# Redesigning a minibinder for a phage head closure protein

The target is a phage head closure protein from Bacillaceae: MKSINPAKYRNRISFQQEQDYQTDEGHWVTDLVDVADIGKVWAEIKSIRGNEFIIAGANAVDVSARITMRYNKHVTDDMKIKFGDRMYDITFINNLEERNIELEILASEVRTNE

The starting binder has 68 residues: QKYIVLEEEDGDLIAYFPNGIELRFFKDGDARLRDYNKKGPPKNYYASKKKGRKILKKVLKAVEKQNQ

Predicted complex (target, then binder):
Amino acid sequence: MKSINPAKYRNRISFQQEQDYQTDEGHWVTDLVDVADIGKVWAEIKSIRGNEFIIAGANAVDVSARITMRYNKHVTDDMKIKFGDRMYDITFINNLEERNIELEILASEVRTNE
Amino acid sequence: QKYIVLEEEDGDLIAYFPNGIELRFFKDGDARLRDYNKKGPPKNYYASKKKGRKILKKVLKAVEKQNQ
């Protein structure tokens, strides 16, 4: 079993998920709510430089970060990752070597300004 | 290679990117990203059907643009 270097997990992140609910006026609203079963976790966030995954025709595949954390069974790719003022959409997940030890997440930063 | 190359295999659609990335869109709608740039065996990343369909639409749009 390869050991994990815990010093690399220096970023405090949390997960959010969309939830739909109906207002008293009958309107449907979608909110982002914290995924309590995961809570706040330590992770490594590496920005992907240049257009490592964005080439040939621009924005064909939009992945801007690799986020690594300890395995957590509750993480699904319909969630968003919050890190301070930054939000990431999860695009792909890898349970490294299918060992339930570490997750690598490919994600794109959500642009809040238009 | 400067272009995305599309292939079909066993009902799956496979996109090869110039930068050593491969996307496979499975018949059931799931998607796999395979990264050949790492040492050792290529790393596989998976997306569920909802994300896979969104990515597939973007890839097909990008391929259409490169053929114009």

The site combines a strand edge at target Ile93 with hydrophobic side chains, including target Phe53 and Phe92, and acidic ones, including target Asp77 and Glu104. The binder's fifth strand pairs with that edge, while its other strands and helix cover the adjoining surface.

All structures and effects described here are predicted, and none is measured. Each variant is compared with its parent, the best design so far, and its changes are kept only if it improves on that parent.

## K38G + K39D

K38G + K39D leaves predicted binding about the same, so the parent stays. Glycine removes a positive loop charge near target Arg66, but binder Lys43 now approaches that arginine, perhaps offsetting the relief. Position 39 makes no lasting contact in either form.

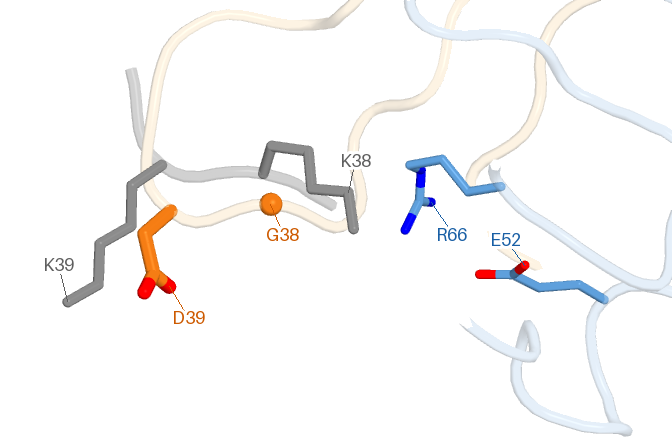
K38G + K39D with target Glu52 and Arg66; old side chains are gray, new ones orange and target residues blue. The close-ups each come from a single predicted structure, whose polar contacts are dashed; some don't hold up in repeat predictions, and the text doesn't count them.

## L33V + K58A

The predicted effect of L33V + K58A is strongly negative. In the parent, Leu33 on the fourth strand rests against target Phe53 and Phe92, and helical Lys58 against target Ala60. The variant cannot be docked reliably. Shortening both side chains probably removes packing, although their effects cannot be separated.

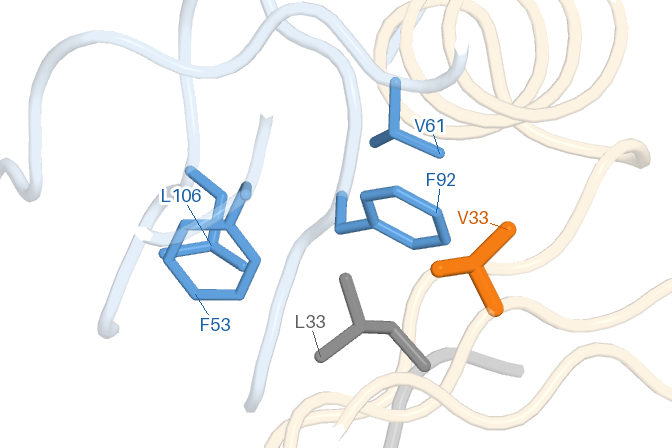
L33V superimposed on the parent's pose, with target Phe53, Val61, Phe92 and Leu106.

## Y45N + I55L

With Y45N + I55L, predicted binding is weaker. On the fifth strand, Asn45 still meets target Phe92, Asn94 and Leu106, but loses tyrosine's packing and hydrogen bond with target Glu104, presumably for lack of reach. Helical Leu55 keeps contact with target Phe92 and adds Thr91.

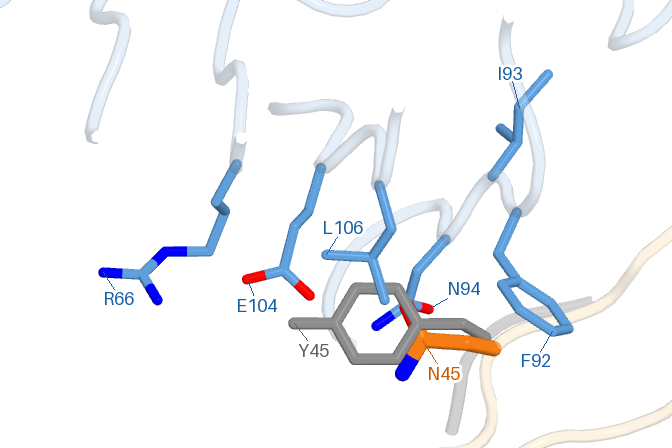
Y45N beside target Phe92, Asn94, Glu104 and Leu106.

## A47Q + K51V

A47Q + K51V is far less likely to bind, by the model, and has no dependable placement. Fifth-strand Ala47 lies against target Phe92, where glutamine may be too large. In the helix, valine cannot reproduce the hydrogen bond from Lys51 to the backbone of target Ile90.

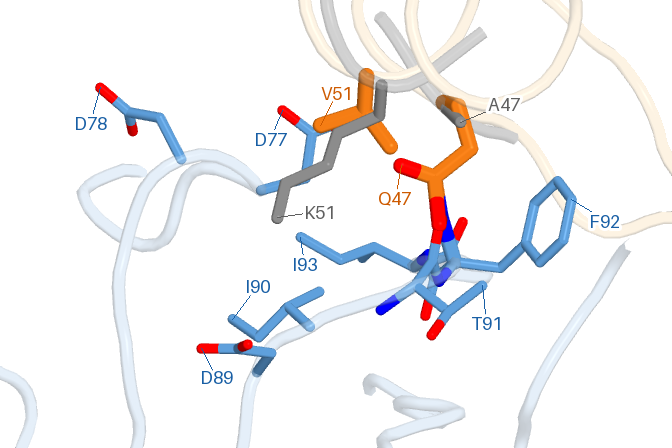
A47Q + K51V near target Asp77, Ile90 and Phe92.

## R32W + Y45F

The R32W + Y45F variant is predicted to bind more weakly. Fourth-strand position 32 only grazes target Phe92 with either residue. Binder Phe45 preserves the ring's packing but lacks the hydroxyl that bonds to target Glu104, a plausible cause of the decline. Binder Asn44 also loses its backbone hydrogen bond to target Asn94.

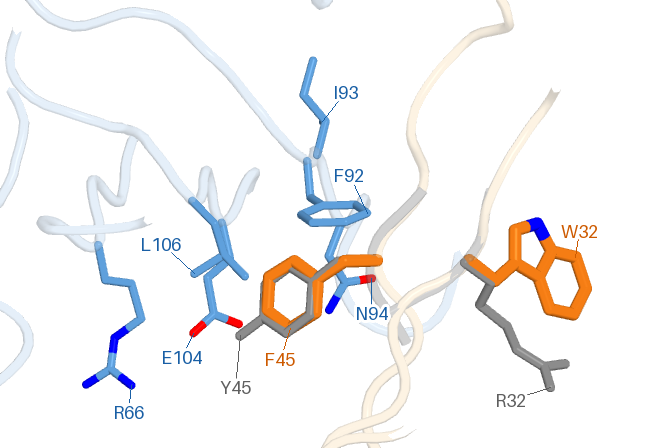
R32W + Y45F with target Phe92, Asn94 and Glu104.

## Y16K + I21Y + K58R

Y16K + I21Y + K58R is predicted to bind more tightly and becomes the parent. On the third strand, Tyr21 retains contact with target Phe53 and adds packing and a hydrogen bond to target Glu52. Binder Arg58 still touches target Ala60, but also reaches target Asp62 and bonds to the backbone of target Asn59.

Either new polar group may help, even though binder Leu23 loses contact with target Val61. Second-strand position 16 stays out of the interface.

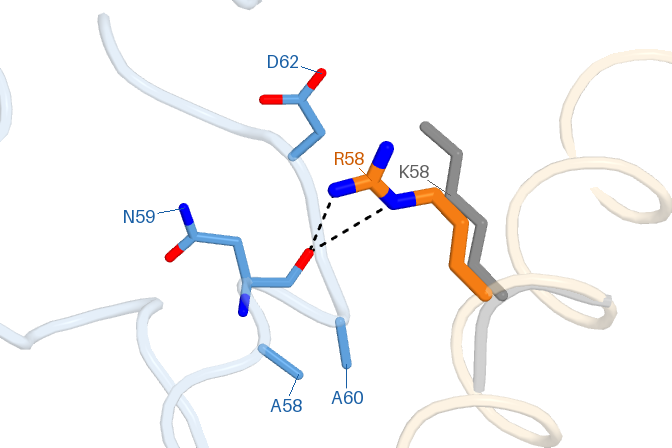
K58R beside target Asn59, Ala60 and Asp62.

## L23I + S48D + K51Q

L23I + S48D + K51Q has a negative predicted effect. In a binder loop, Asp48 replaces serine's side-chain hydrogen bond to target Asp77 with a probably repulsive charge. Binder Gln51 keeps the bond to target Ile90 but loses the salt bridge that this parent makes with target Asp89. Third-strand Ile23 only skims target Phe92, which leucine covered.

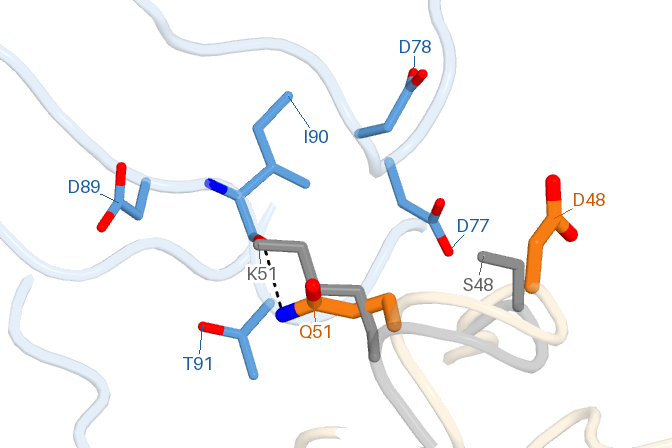
S48D + K51Q near target Asp77, Asp89 and Ile90.

## N19K + L33V

Predicted binding is much weaker with N19K + L33V. Loop residue 19 gives up its hydrogen bond to the backbone of target Glu52 and its contact with target Ile55. Binder Val33 reaches target Phe92 but no longer Phe53, suggesting that leucine's length is needed to bridge the two rings.

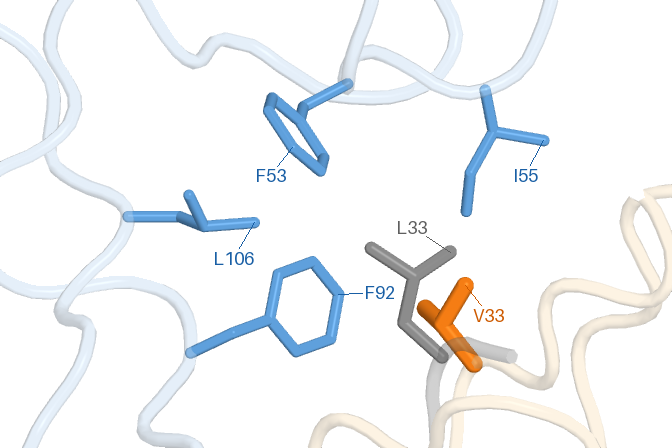
L33V with target Phe53, Ile55, Phe92 and Leu106.

## F17W + Y45R

By the model, F17W + Y45R is less likely to bind. Second-strand residue 17 shifts its contact from target Ile55 to Ala60, and the adjoining binder loop loses contacts. Binder Arg45 forms a salt bridge with target Glu104 but also approaches target Arg66, so repulsion may offset the attraction.

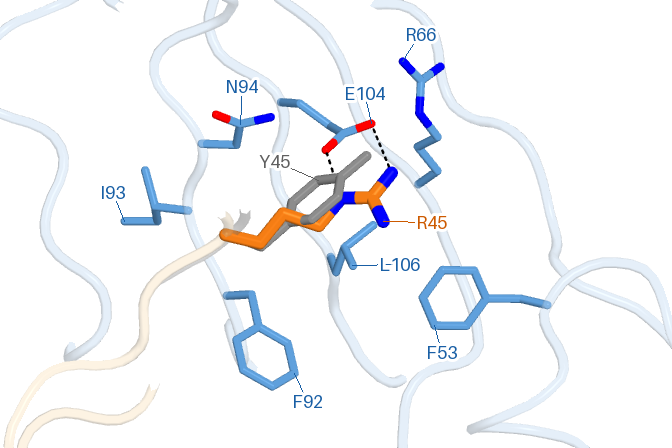
Y45R among target Arg66, Phe92, Asn94 and Glu104.

## N37Q + K38D

The predicted effect of N37Q + K38D is positive, and both changes are carried forward. Neither loop position touches the target consistently, before or after, so the contacts do not explain the gain.

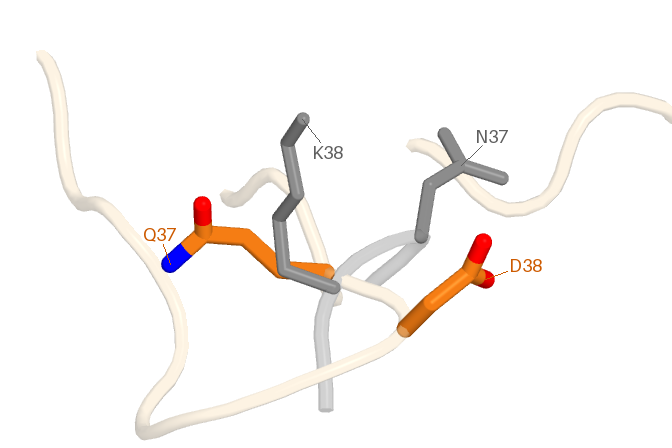
N37Q + K38D, with no target residue near enough to draw.

## I14V + Y21I + R58K

I14V + Y21I + R58K weakens predicted binding. Binder Ile21 still meets target Phe53, and second-strand position 14 remains outside the interface. Binder Lys58 rests on target Ala60 but lacks arginine's links to target Asn59 and Asp62, while binder Lys51 loses its salt bridge. This supports a role for Arg58 without isolating it.

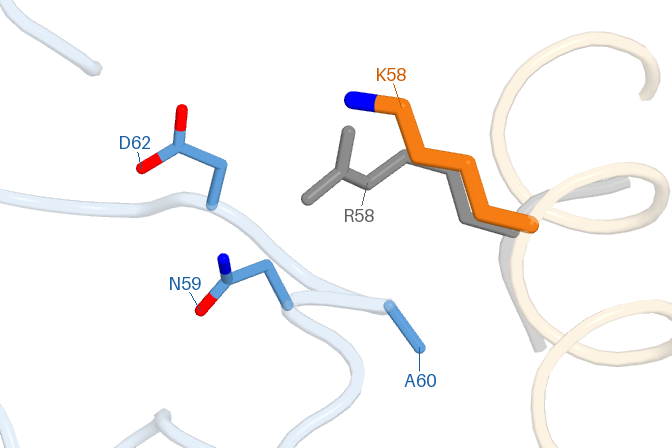
R58K beside target Asn59, Ala60 and Asp62.

## N44S + Y45V + A47F

N44S + Y45V + A47F is predicted to bind far more weakly, and no reliable complex emerges. All three changes lie on the pairing strand, where Asn44 makes only marginal contact. Valine cannot supply the tyrosine's bond to target Glu104, and phenylalanine may crowd target Phe92 where alanine fitted.

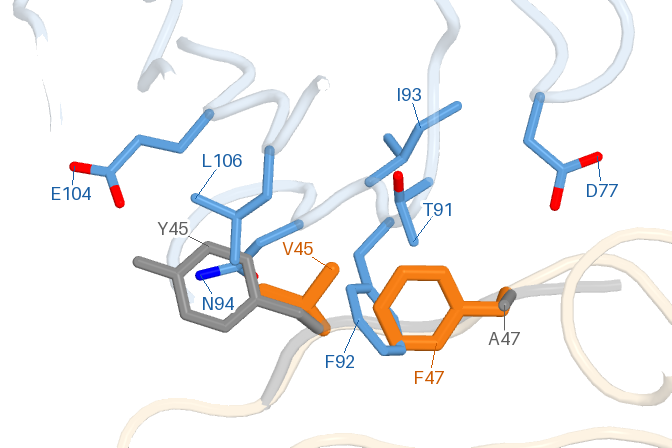
Y45V + A47F superimposed on the parent's pose, with target Phe92, Asn94 and Glu104.

## N19T + K54Q + Q66L

For N19T + K54Q + Q66L, the predicted effect is negative. Binder Thr19 loses the hydrogen bond to target Glu52 and makes no stable contact in its place. The helix changes remove faint contacts with target Asp89, Ile55 and Ala56. Any of these losses could contribute.

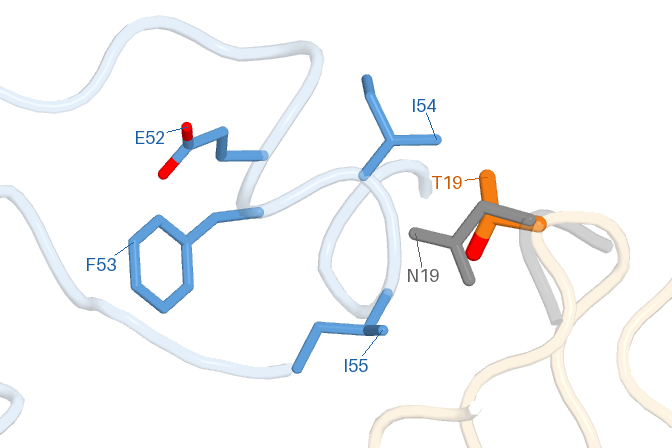
N19T near target Glu52, Phe53 and Ile55.

## K43L + N44H

K43L + N44H gives weaker predicted binding. On the fifth strand, uncharged Leu43 cannot keep lysine's salt bridge to target Glu104, a likely cost, while His44 remains peripheral. Binder Arg58 also loses its bond to target Asn59.

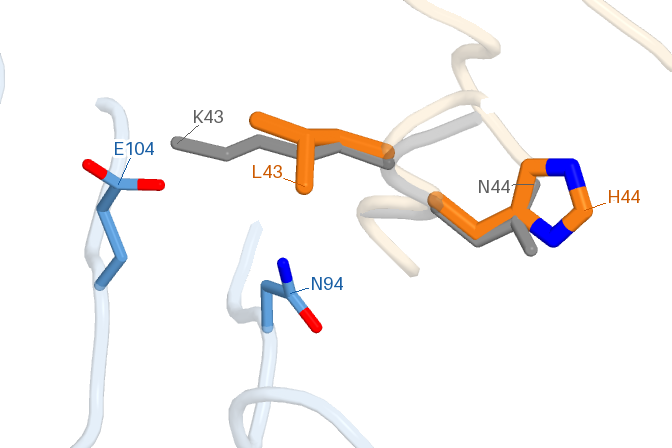
K43L + N44H with target Asn94 and Glu104.

## P18K + L23H + N44T

The model makes P18K + L23H + N44T much less likely to bind. Loop residue 18 loses proline's contact with target Ile55. Binder His23 still meets target Phe92, though its polar ring may suit that surface poorly. A backbone hydrogen bond from binder Thr44 to target Asn94 does not rescue the combination.

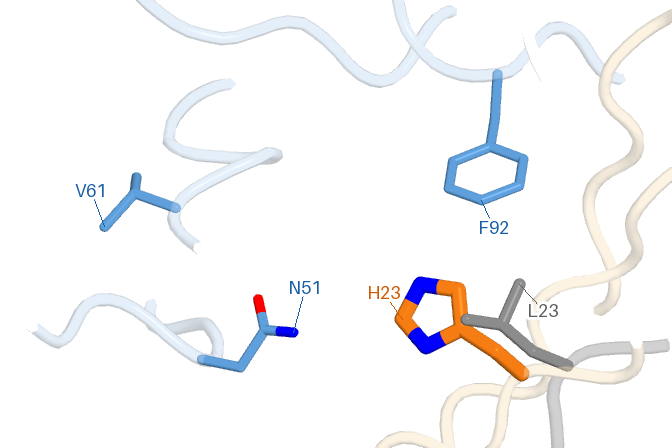
L23H near target Asn51, Val61 and Phe92.

## K2M + N19S

Predicted binding is stronger with K2M + N19S, which becomes the parent. Binder Ser19 sits against target Glu52 without asparagine's hydrogen bond, so that bond appears dispensable. Loop position 2 only brushes target Ile55 in either form, but binder Gln66 now settles against it. Improved local packing may explain the gain.

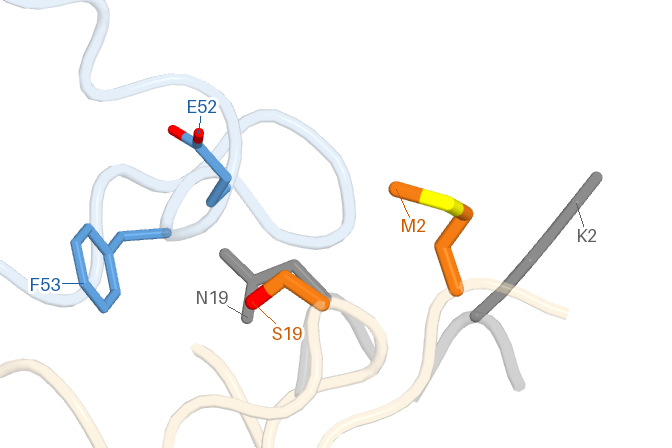
K2M + N19S with target Glu52 and Phe53.

## Y46F + V59L + Q66K

Y46F + V59L + Q66K is predicted to bind more weakly. Binder Phe46 preserves the backbone pairing with target Ile93, and helical position 59 still just grazes target Ala60. Binder residue 66 moves from target Ile55 to Ala56, while binder Phe17 and Pro18 lose contacts. These losses may outweigh added packing between binder Tyr45 and target Glu104.

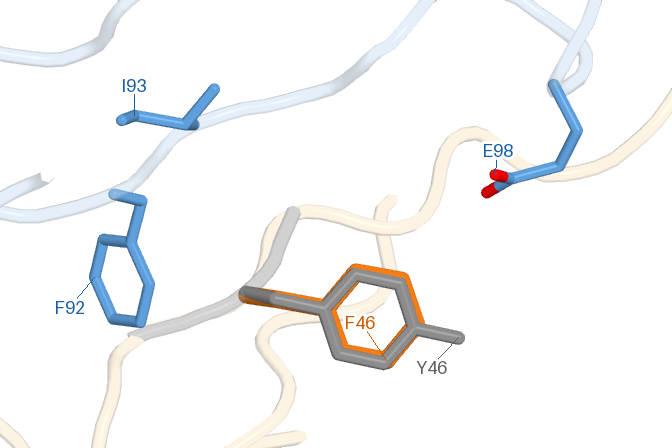
Y46F beside target Phe92, Ile93 and Glu98.

## L33D + Y46A

L33D + Y46A has a large negative predicted effect, leaving the binder's placement uncertain. Aspartate would put a charge against target Phe53 and Phe92, probably at a high cost in lost hydration. Alanine can in principle keep the backbone bond to target Ile93, but generally favors strands less than tyrosine does.

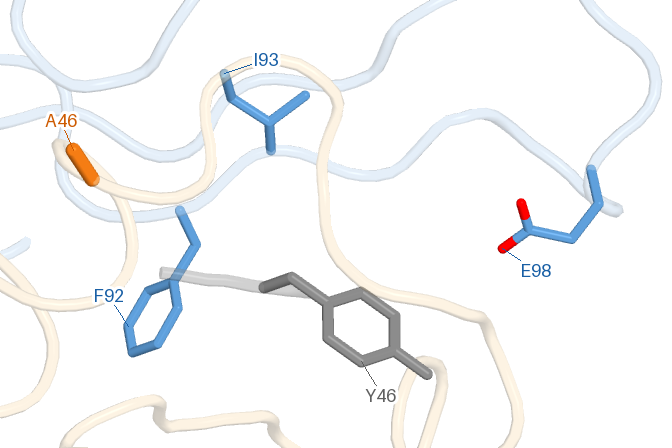
Y46A superimposed on the parent's pose, with target Phe92, Ile93 and Glu98.

## K2M + Y16K + N19S + I21Y + N37Q + K38D + K58R

The best design carries these seven changes and is predicted to bind far more tightly than the start, with a confidently modelled interface.

Its sequence is: QMYIVLEEEDGDLIAKFPSGYELRFFKDGDARLRDYQDKGPPKNYYASKKKGRKILKRVLKAVEKQNQ

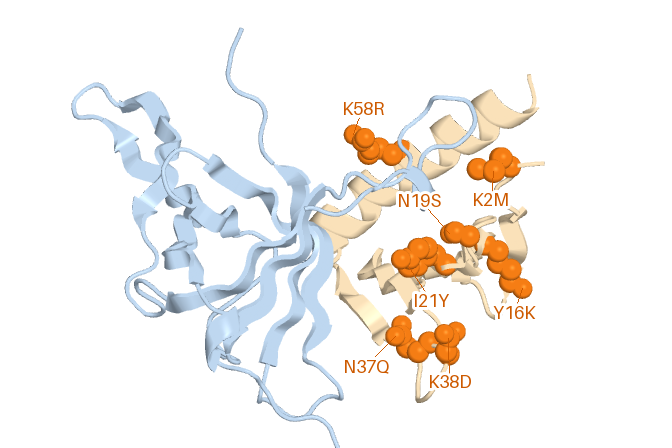
The final complex, with the target pale blue, the binder pale orange and side chains that differ from the start as orange spheres.

Against this target, the predictions favor a binder that pairs its backbone at position 46 with target Ile93 and covers target Phe53 and Phe92. Binder Leu33 spans both rings, supported at Phe92 by binder Leu23, Ile55 and the small Ala47. Position 45 does best as tyrosine, which offers both a ring for packing and a hydroxyl for target Glu104.

Around this core, the favored polar pairings are binder Lys43 with target Glu104, binder Ser48 with target Asp77, binder Lys51 with target Asp89, and binder Arg58 with the backbone of target Asn59. Binder Phe17, Pro18, Ser19, Tyr21 and Gln66 cover the target segment from Glu52 to Ile55.

Because the changes came in groups, these individual preferences remain inferences. The predictions argue against shortening or charging Leu33, enlarging Ala47, replacing Tyr45, placing an acid beside target Asp77, or removing the lysines that form salt bridges.